A binder for this site has to solve a problem of mixed chemistry. The target, a bacterial RNA polymerase alpha subunit C-terminal domain-containing protein, presents helices and loops where acidic and basic side chains mingle with amides and nonpolar groups. A partner must complement both charges while fitting the surface between them.

Target sequence: MSIRTCDRGHTYEKKSDCPTCPICEKERKPERGFLSTLSAPARRALENQGVHSLEELSAYSEKEILKLHGLGKSSIPKLRAALGEKGLTFKD

Starting nanobody (VHH): QVQLVQSGGGLVQAGGSLRLSCAASVRIFNHYDFGWYRQAPGKQRELVADITPFSDTNYADSGKGRFTISRDNAKNTVYLQMNRLKPEDTAVYYCHAKSRVSPSEEAWGQGTQVTVSS

Predicted starting complex, target first:
Amino acid sequence: MSIRTCDRGHTYEKKSDCPTCPICEKERKPERGFLSTLSAPARRALENQGVHSLEELSAYSEKEILKLHGLGKSSIPKLRAALGEKGLTFKD
Amino acid sequence: QVQLVQSGGGLVQAGGSLRLSCAASVRIFNHYDFGWYRQAPGKQRELVADITPFSDTNYADSGKGRFTISRDNAKNTVYLQMNRLKPEDTAVYYCHAKSRVSPSEEAWGQGTQVTVSS
């Protein structure tokens, strides 16, 4: 039995030679779909900021997201709705 | 697993300048808020300046107008430029990092002494 701690602080039992933390993988997995609904500039803006999931998006406020080049006010309602479907909101 | 390594402190006469550096060992630098704090003997650690991933800055009154925080994404480094230093600025300075996407990820640098002689 081997207990590992990943770069984000999760602990888990290593059951295979897979190098990936299963908790981090689970947290990332469902979010790619919302990026596909955005215009290419808005998608690129979020990806360049390192935002690949709705959980990561929720770490930022609407004001902060609007500072990204290529992401305009018209994207905010779509993003807010996507967050709401997962029980999340933008940061205050 | 965030590691912060500080440099740039030392002894300087009043009116002088120093630049503090804080190199961050992180995978995605843009996920972090960074700050500089200081602690003089017998006093509580206090905020000096902080900076968001979007380079928005906030300054404590004690250094406002004299201190500038900045970040360099290419070097994963945060800076504090301190100008017109006063003996009252003498303290150990600490850099601080806190992840936006994993808020339990928080780290402090080892501290660097800044001494301002009159």

Residues are numbered sequentially along each chain, not by an antibody scheme. Nothing here is measured: all structures and effects on binding are model predictions.

The nanobody's CDR1 initially hydrogen-bonds to target Gln49 and Gly50, CDR2 meets the patch around target Tyr60 and Lys67, and CDR3 reaches target Glu56, Ala59 and Glu64. Each trial makes replacements in the incumbent, the best nanobody so far, and is judged against it.

## Trial 1: positions 100 and 105

Arginine 100 to serine is paired with glutamate 105 to arginine, both in CDR3. Arg100 hydrogen-bonds to the backbone of target Ala59 and forms a salt bridge with target Glu64, despite the like charge of target Lys91 nearby. Glu105 has no stable contact.

The pair is predicted to be deleterious, and no reliable binding pose emerges. Serine is short and uncharged, so losing the salt bridge may contribute.

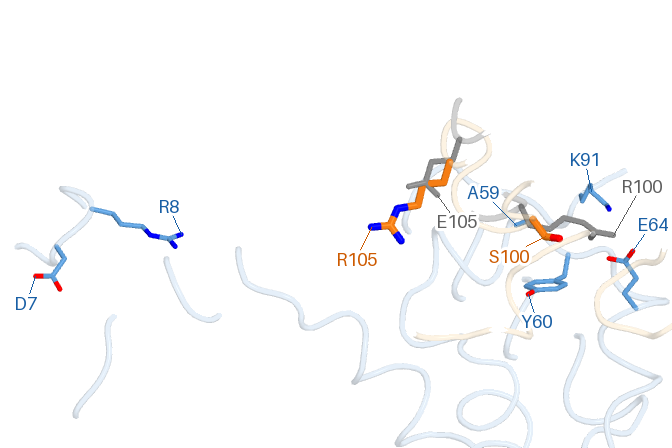
Arginine 100 to serine and glutamate 105 to arginine near target Ala59, Glu64 and Lys91, with old side chains gray, new ones orange and target residues blue. The close-ups each come from a single predicted structure, whose polar contacts are dashed; the text counts only contacts that most of the models share.

## Trial 2: positions 100 and 102

Next come arginine 100 to leucine and serine 102 to tryptophan. Arg100 links to target Ala59 and Glu64, while Ser102 makes no lasting contact.

The variant underperforms in silico and cannot be placed confidently. Added nonpolar surface seems a poor substitute for polar bonds.

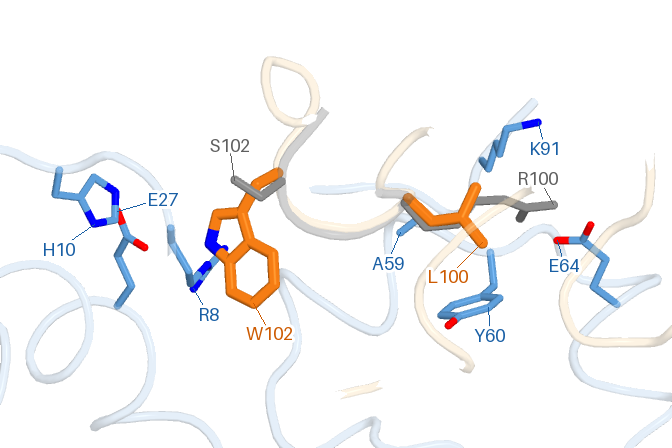
Arginine 100 to leucine and serine 102 to tryptophan, overlaid on the earlier pose near target Ala59, Tyr60 and Glu64.

## Trial 3: positions 100 and 102 again

Arginine 100 to leucine, at the same link to Ala59 and Glu64, now accompanies serine 102 to glutamate.

The calculation disfavors this pair, leaving its pose uncertain. Two very different residues at 102 give the same outcome, which casts suspicion on the shared leucine.

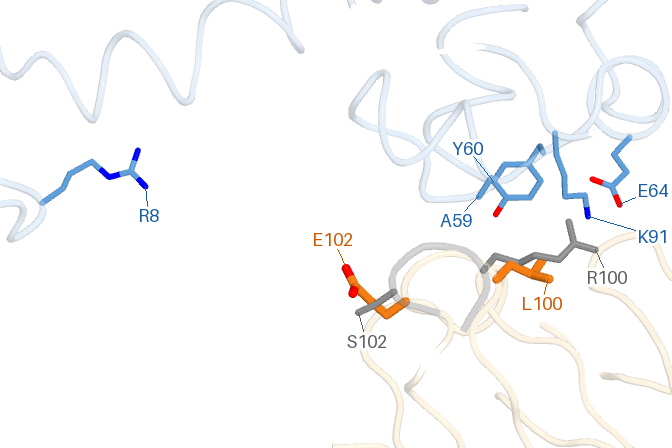
Arginine 100 to leucine and serine 102 to glutamate near target Ala59, Tyr60 and Glu64.

## Trial 4: positions 54 and 100

Phenylalanine 54 to asparagine joins arginine 100 to asparagine. Phe54, in CDR2, rests against target Gln49, Tyr60, Glu64, Lys67 and Leu68, and Arg100 shares Glu64 with it.

The combination is predicted to be deleterious, with no dependable pose. Both a nonpolar surface and a charge disappear, and either could matter.

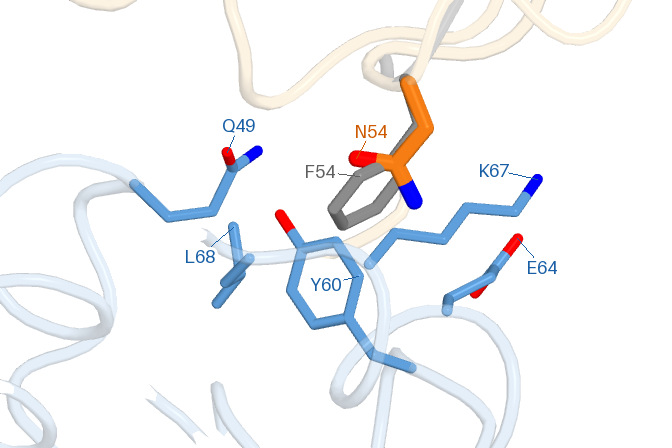
Phenylalanine 54 to asparagine, overlaid on the earlier pose beside target Gln49, Tyr60, Glu64, Lys67 and Leu68.

## Trial 5: positions 53 and 105

The replacements are proline 53 to valine and glutamate 105 to aspartate. Pro53 only grazes target Gln49, and Glu105 has no regular partner.

This design underperforms in silico, and its pose is unresolved. Such sparse contacts explain little, though proline may help set the shape of CDR2.

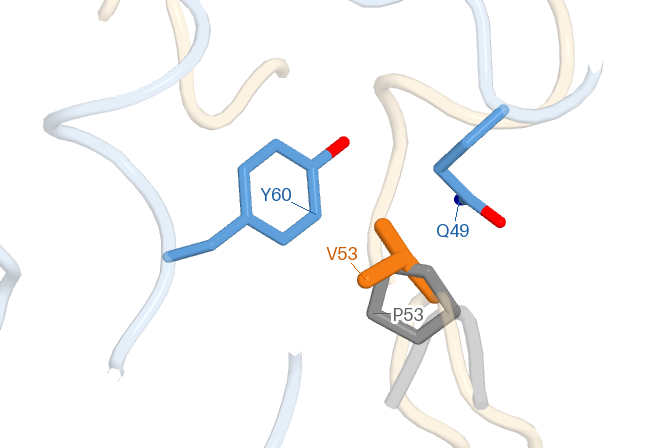
Proline 53 to valine near target Gln49 and Tyr60.

## Trial 6: positions 30 and 54

Asparagine 30 to isoleucine is combined with phenylalanine 54 to valine. Asn30, in CDR1, makes a backbone hydrogen bond to target Gln49, and Phe54 spans the patch from Gln49 to Leu68.

The calculation strongly favors the pair, which becomes the incumbent. Ile30 leans on Gln49, and Val54 touches just target Tyr60 and Glu64. The nanobody's His31 now both hydrogen-bonds to and lies against Tyr60, while its Pro53 gains a backbone hydrogen bond to Gln49. A smaller residue at 54 may let its neighbors settle closer, but this trial cannot divide the credit.

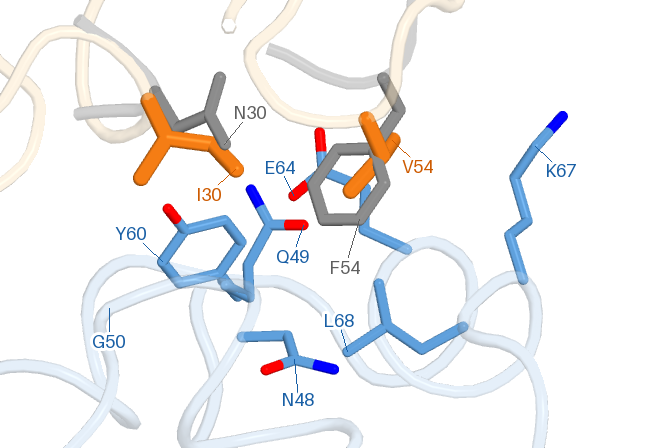
Phenylalanine 54 to valine and asparagine 30 to isoleucine near target Gln49, Tyr60 and Glu64.

## Trial 7: positions 54 and 105

Valine 54 to phenylalanine comes with glutamate 105 to aspartate. Val54 sits against target Tyr60 and Glu64, while Glu105 engages nothing consistently.

The variant underperforms heavily in silico. Phe54 adds contacts with target Gln49 and Leu68, but the nanobody's His31 loses its packing against Tyr60. Asp105 finds no partner, making the ring the likelier cause.

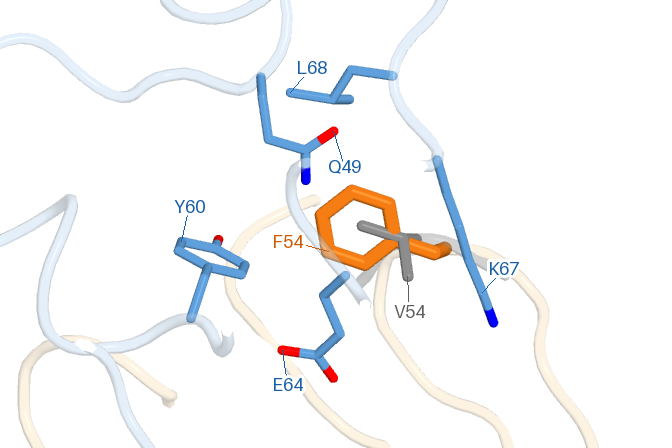
Valine 54 to phenylalanine among target Gln49, Tyr60, Glu64 and Leu68.

## Trial 8: position 100

Arginine 100 to lysine is tried alone. In the incumbent, Arg100 bonds to target Ala59 and Glu64 and also lies against target Lys91.

The replacement is predicted to be strongly deleterious. Lys100 keeps the salt bridge and touches Ala59 and target Tyr60, but the backbone hydrogen bond goes, as do both contacts between the nanobody's His31 and Tyr60. Charge alone seems insufficient: arginine's broad guanidinium group can serve two acceptors more readily than lysine's single amine.

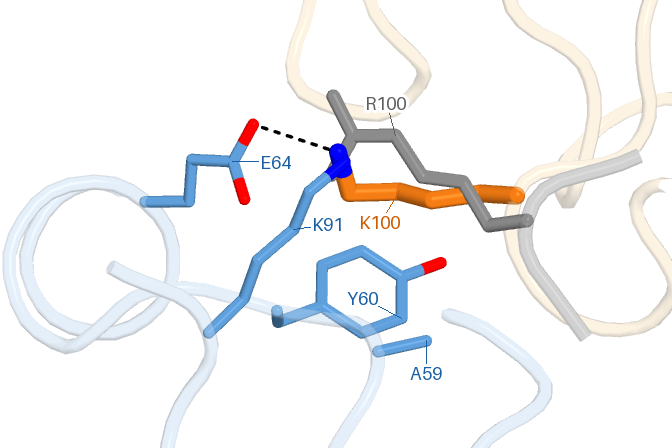
Arginine 100 to lysine near target Ala59, Tyr60, Glu64 and Lys91.

## Trial 9: positions 30 and 100

Isoleucine 30 to leucine is made with arginine 100 to phenylalanine. Ile30 contacts target Gln49, and Arg100 bridges target Ala59 and Glu64.

Both together are strongly disfavored by the calculation, which yields no trustworthy pose. A phenyl ring can make neither of arginine's polar bonds, while leucine's share of the loss is unknown.

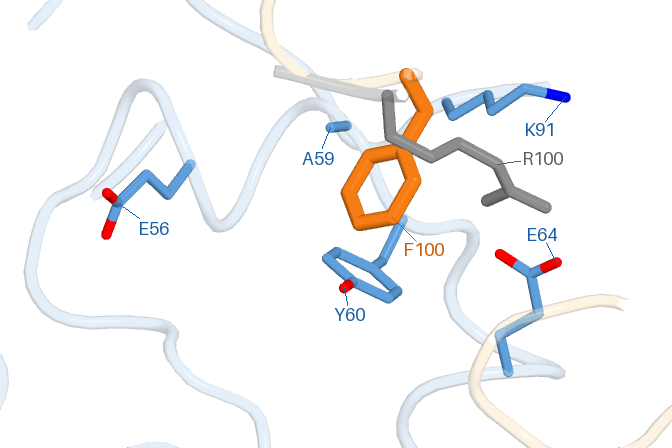
Arginine 100 to phenylalanine, overlaid on the earlier pose near target Ala59, Glu64 and Lys91.

## Trial 10: positions 54 and 56

CDR2 receives valine 54 to arginine and aspartate 56 to glycine. Val54 meets target Tyr60 and Glu64, and Asp56 lies against target Lys67 in a salt bridge.

In silico the design underperforms by a wide margin, without a credible pose. Adding a large cation near Lys67 while removing that lysine's acidic partner plausibly spoils both fit and charge balance.

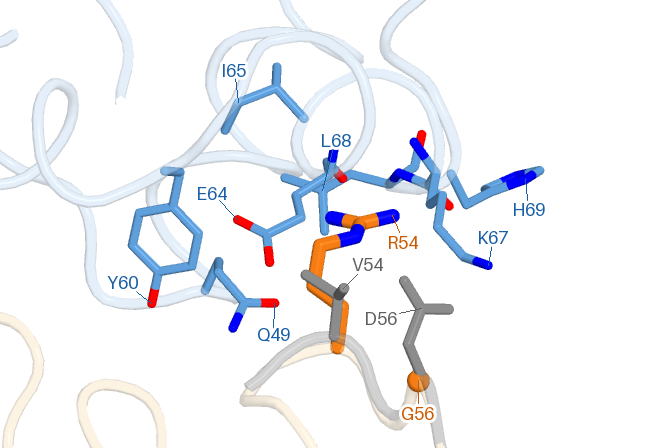
Valine 54 to arginine and aspartate 56 to glycine, overlaid on the earlier pose near target Tyr60, Glu64 and Lys67.

## Trial 11: positions 32 and 102

Tyrosine 32 to phenylalanine in CDR1 accompanies serine 102 to arginine in CDR3. Neither original residue touches the target consistently.

The pair is predicted to be beneficial and is carried forward. Neither new residue makes a stable contact, so the interface does not explain the gain. Loop shape or overall charge may be involved.

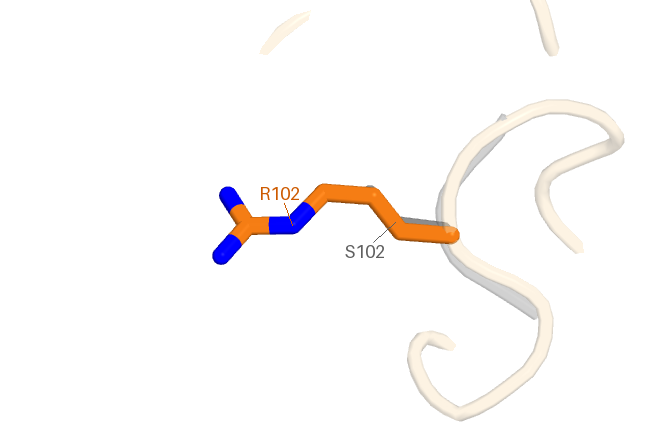
Serine 102 to arginine, with no target residue close enough to draw.

## Trial 12: position 54

Valine 54 to phenylalanine is now the sole replacement, at the contact with target Tyr60 and Glu64.

The calculation strongly disfavors it. The ring again reaches target Gln49 and Leu68, but two hydrogen bonds vanish, from the nanobody's His31 to Tyr60 and its Pro53 to Gln49. This isolates the preference for valine and suggests that a bulky residue can gain contacts at its neighbors' expense.

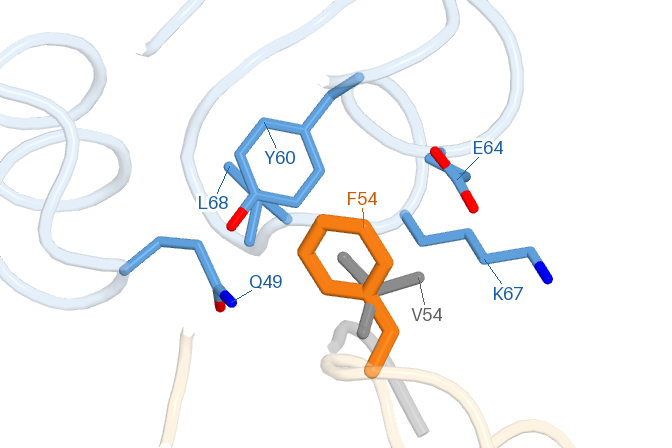
Valine 54 to phenylalanine beside target Gln49, Tyr60, Glu64 and Leu68.

## Trial 13: position 28

Isoleucine 28 to glycine alters a CDR1 residue with no persistent target contact.

The variant outperforms the incumbent in silico and takes its place. Gly28 makes no stable contact either, although the nanobody's Arg100 now also nestles against target Ala59. Glycine's backbone freedom might ease the fit, but the contacts offer no direct explanation.

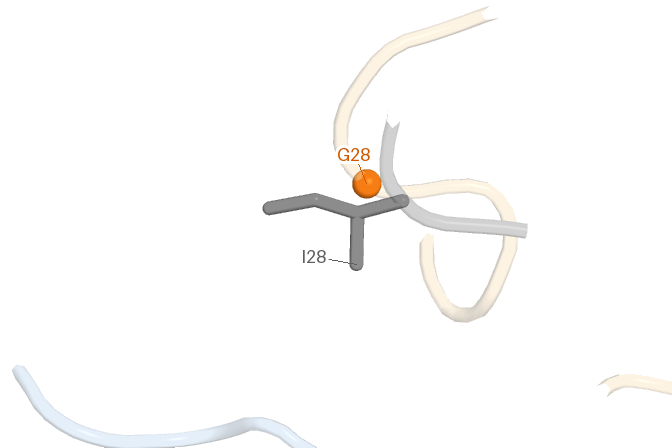
Isoleucine 28 to glycine, with no target residue near enough to show.

## Trial 14: positions 30 and 100 again

Isoleucine 30 to valine is coupled with arginine 100 to isoleucine. Ile30 rests on target Gln49, while Arg100 engages target Ala59, Glu64 and Lys91.

The predicted effect is strongly deleterious. Val30 still touches Gln49 and adds a backbone hydrogen bond to it. Ile100 lies against Ala59 and target Tyr60 but makes no polar bonds, the more probable source of the loss.

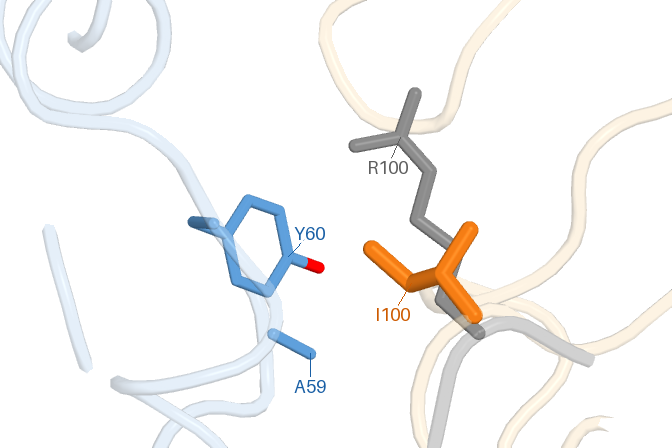
Arginine 100 to isoleucine near target Ala59 and Tyr60, with the old binder overlaid on the new pose.

## Trial 15: positions 54 and 100 again

Valine 54 to phenylalanine is combined with arginine 100 to lysine. Val54 touches target Tyr60 and Glu64, and Arg100 bonds to Glu64 and target Ala59.

This variant markedly underperforms in silico. Phe54 spreads to target Gln49 and Leu68, and Lys100 keeps the salt bridge but loses Ala59, which the nanobody's Val101 now touches. Each replacement was disfavored alone, and neither appears to rescue the other.

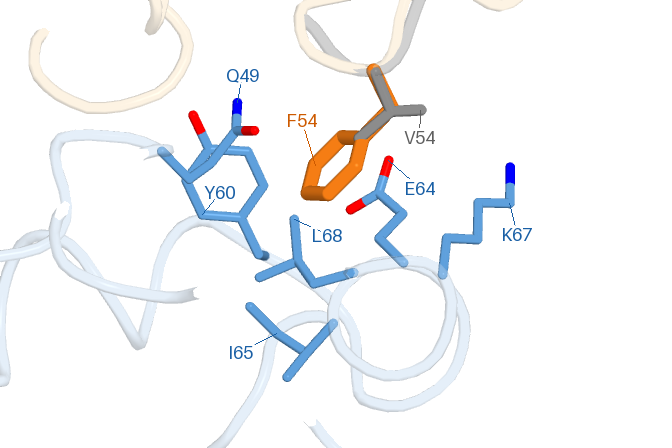
Valine 54 to phenylalanine near target Gln49, Tyr60, Glu64 and Leu68, with the old binder overlaid on the new pose.

## Trial 16: position 100 again

Arginine 100 to leucine, by itself, changes the residue that contacts target Ala59, Glu64 and Lys91.

It is heavily disfavored by the calculation. Leu100 retains only a nonpolar contact with Ala59. Any relief from repulsion by Lys91 is apparently outweighed by losing the salt bridge and hydrogen bond.

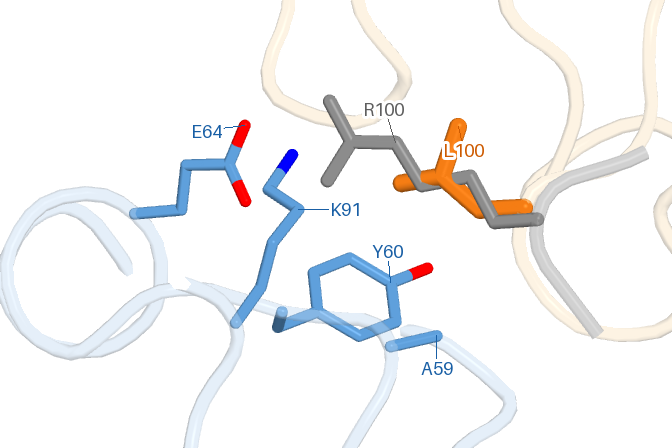
Arginine 100 to leucine among target Ala59, Tyr60, Glu64 and Lys91.

## Trial 17: positions 53 and 56

Proline 53 to glycine goes with aspartate 56 to serine. Pro53 lies against target Tyr60 and bonds through its backbone to target Gln49, while Asp56 pairs with target Lys67.

The two are predicted to be highly deleterious. Gly53 keeps the backbone bond but loses Tyr60, Ser56 offers Lys67 only a hydrogen bond, and the nanobody's Arg100 stops packing against target Lys91. A looser loop and a missing charge pair could both contribute.

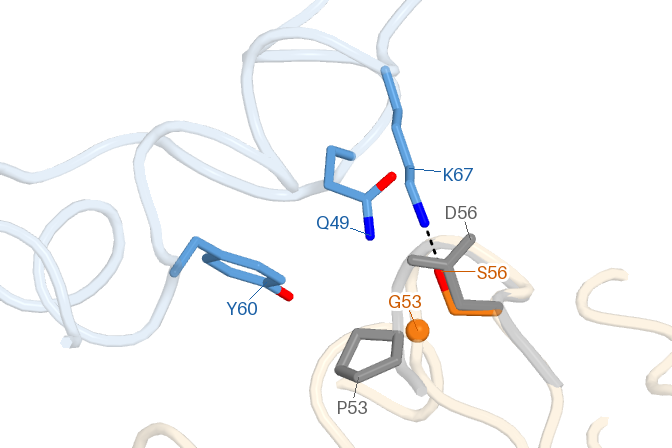
Proline 53 to glycine and aspartate 56 to serine near target Gln49, Tyr60 and Lys67.

## Trial 18: positions 52 and 100

Threonine 52 to tyrosine is tested with arginine 100 to proline. Thr52 just brushes target Glu64, the salt-bridge partner of Arg100.

The calculation strongly disfavors the variant and settles on no convincing pose. Proline removes arginine's bonds and constrains CDR3, and tyrosine may crowd the interface.

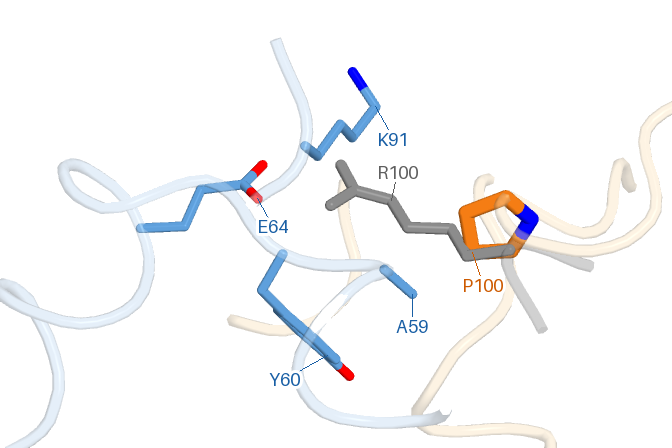
Arginine 100 to proline, overlaid on the earlier pose near target Ala59, Glu64 and Lys91.

## Trial 19: positions 56 and 100

Aspartate 56 to serine is paired with arginine 100 to serine. The original residues form salt bridges with target Lys67 and Glu64, respectively.

The design underperforms severely in silico. Ser56 hydrogen-bonds to Lys67, while Ser100 hardly reaches target Ala59 and Lys91. The nanobody's Val101 gains a contact with Ala59, but its Asp33 now lies near Glu64, a like charge. Both bridges are gone and a repulsion appears, which probably explains the loss.

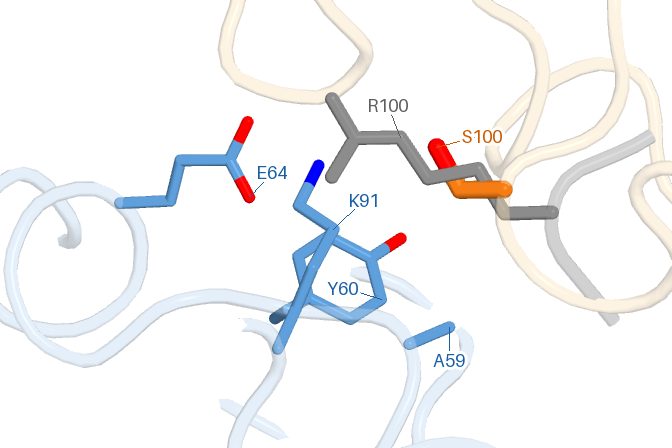
Arginine 100 to serine near target Ala59, Tyr60, Glu64 and Lys91.

## What the target wants

The best design is the incumbent from trial 13, carrying Gly28, Ile30, Phe32, Val54 and Arg102. It far outperforms the start in silico, and its interface is predicted with confidence.

Final nanobody: QVQLVQSGGGLVQAGGSLRLSCAASVRGFIHFDFGWYRQAPGKQRELVADITPVSDTNYADSGKGRFTISRDNAKNTVYLQMNRLKPEDTAVYYCHAKSRVRPSEEAWGQGTQVTVSS

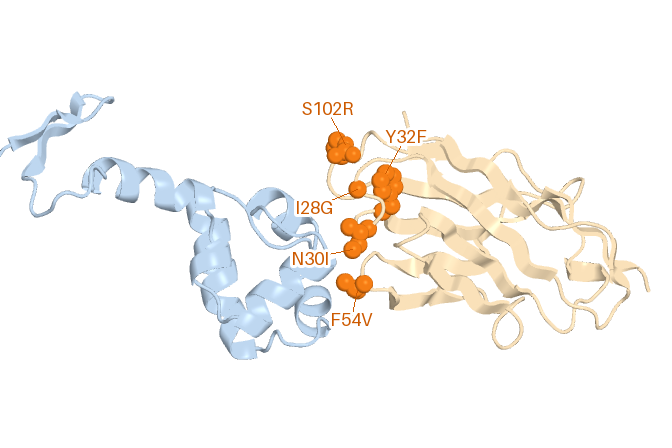
The final complex, with the target pale blue, the nanobody pale orange and side chains that differ from the start as orange spheres.

The predictions favor arginine at nanobody position 100, reaching both target Glu64 and the Ala59 backbone. They favor compact valine at 54 against target Tyr60 and Glu64, which seems to leave room for the nanobody's His31 and Pro53 to engage target Gln49, Gly50 and Tyr60.

Nanobody Asp56 opposite target Lys67, Pro53 and Ile30 also look worth keeping, though none was varied alone, and Val101 completes the interface against target Glu56. Gly28 and the pair Phe32 and Arg102 are favored without stable contacts of their own.

The calculations argue against an aromatic ring at 54, against lysine or an uncharged residue at 100, and against giving up either salt bridge.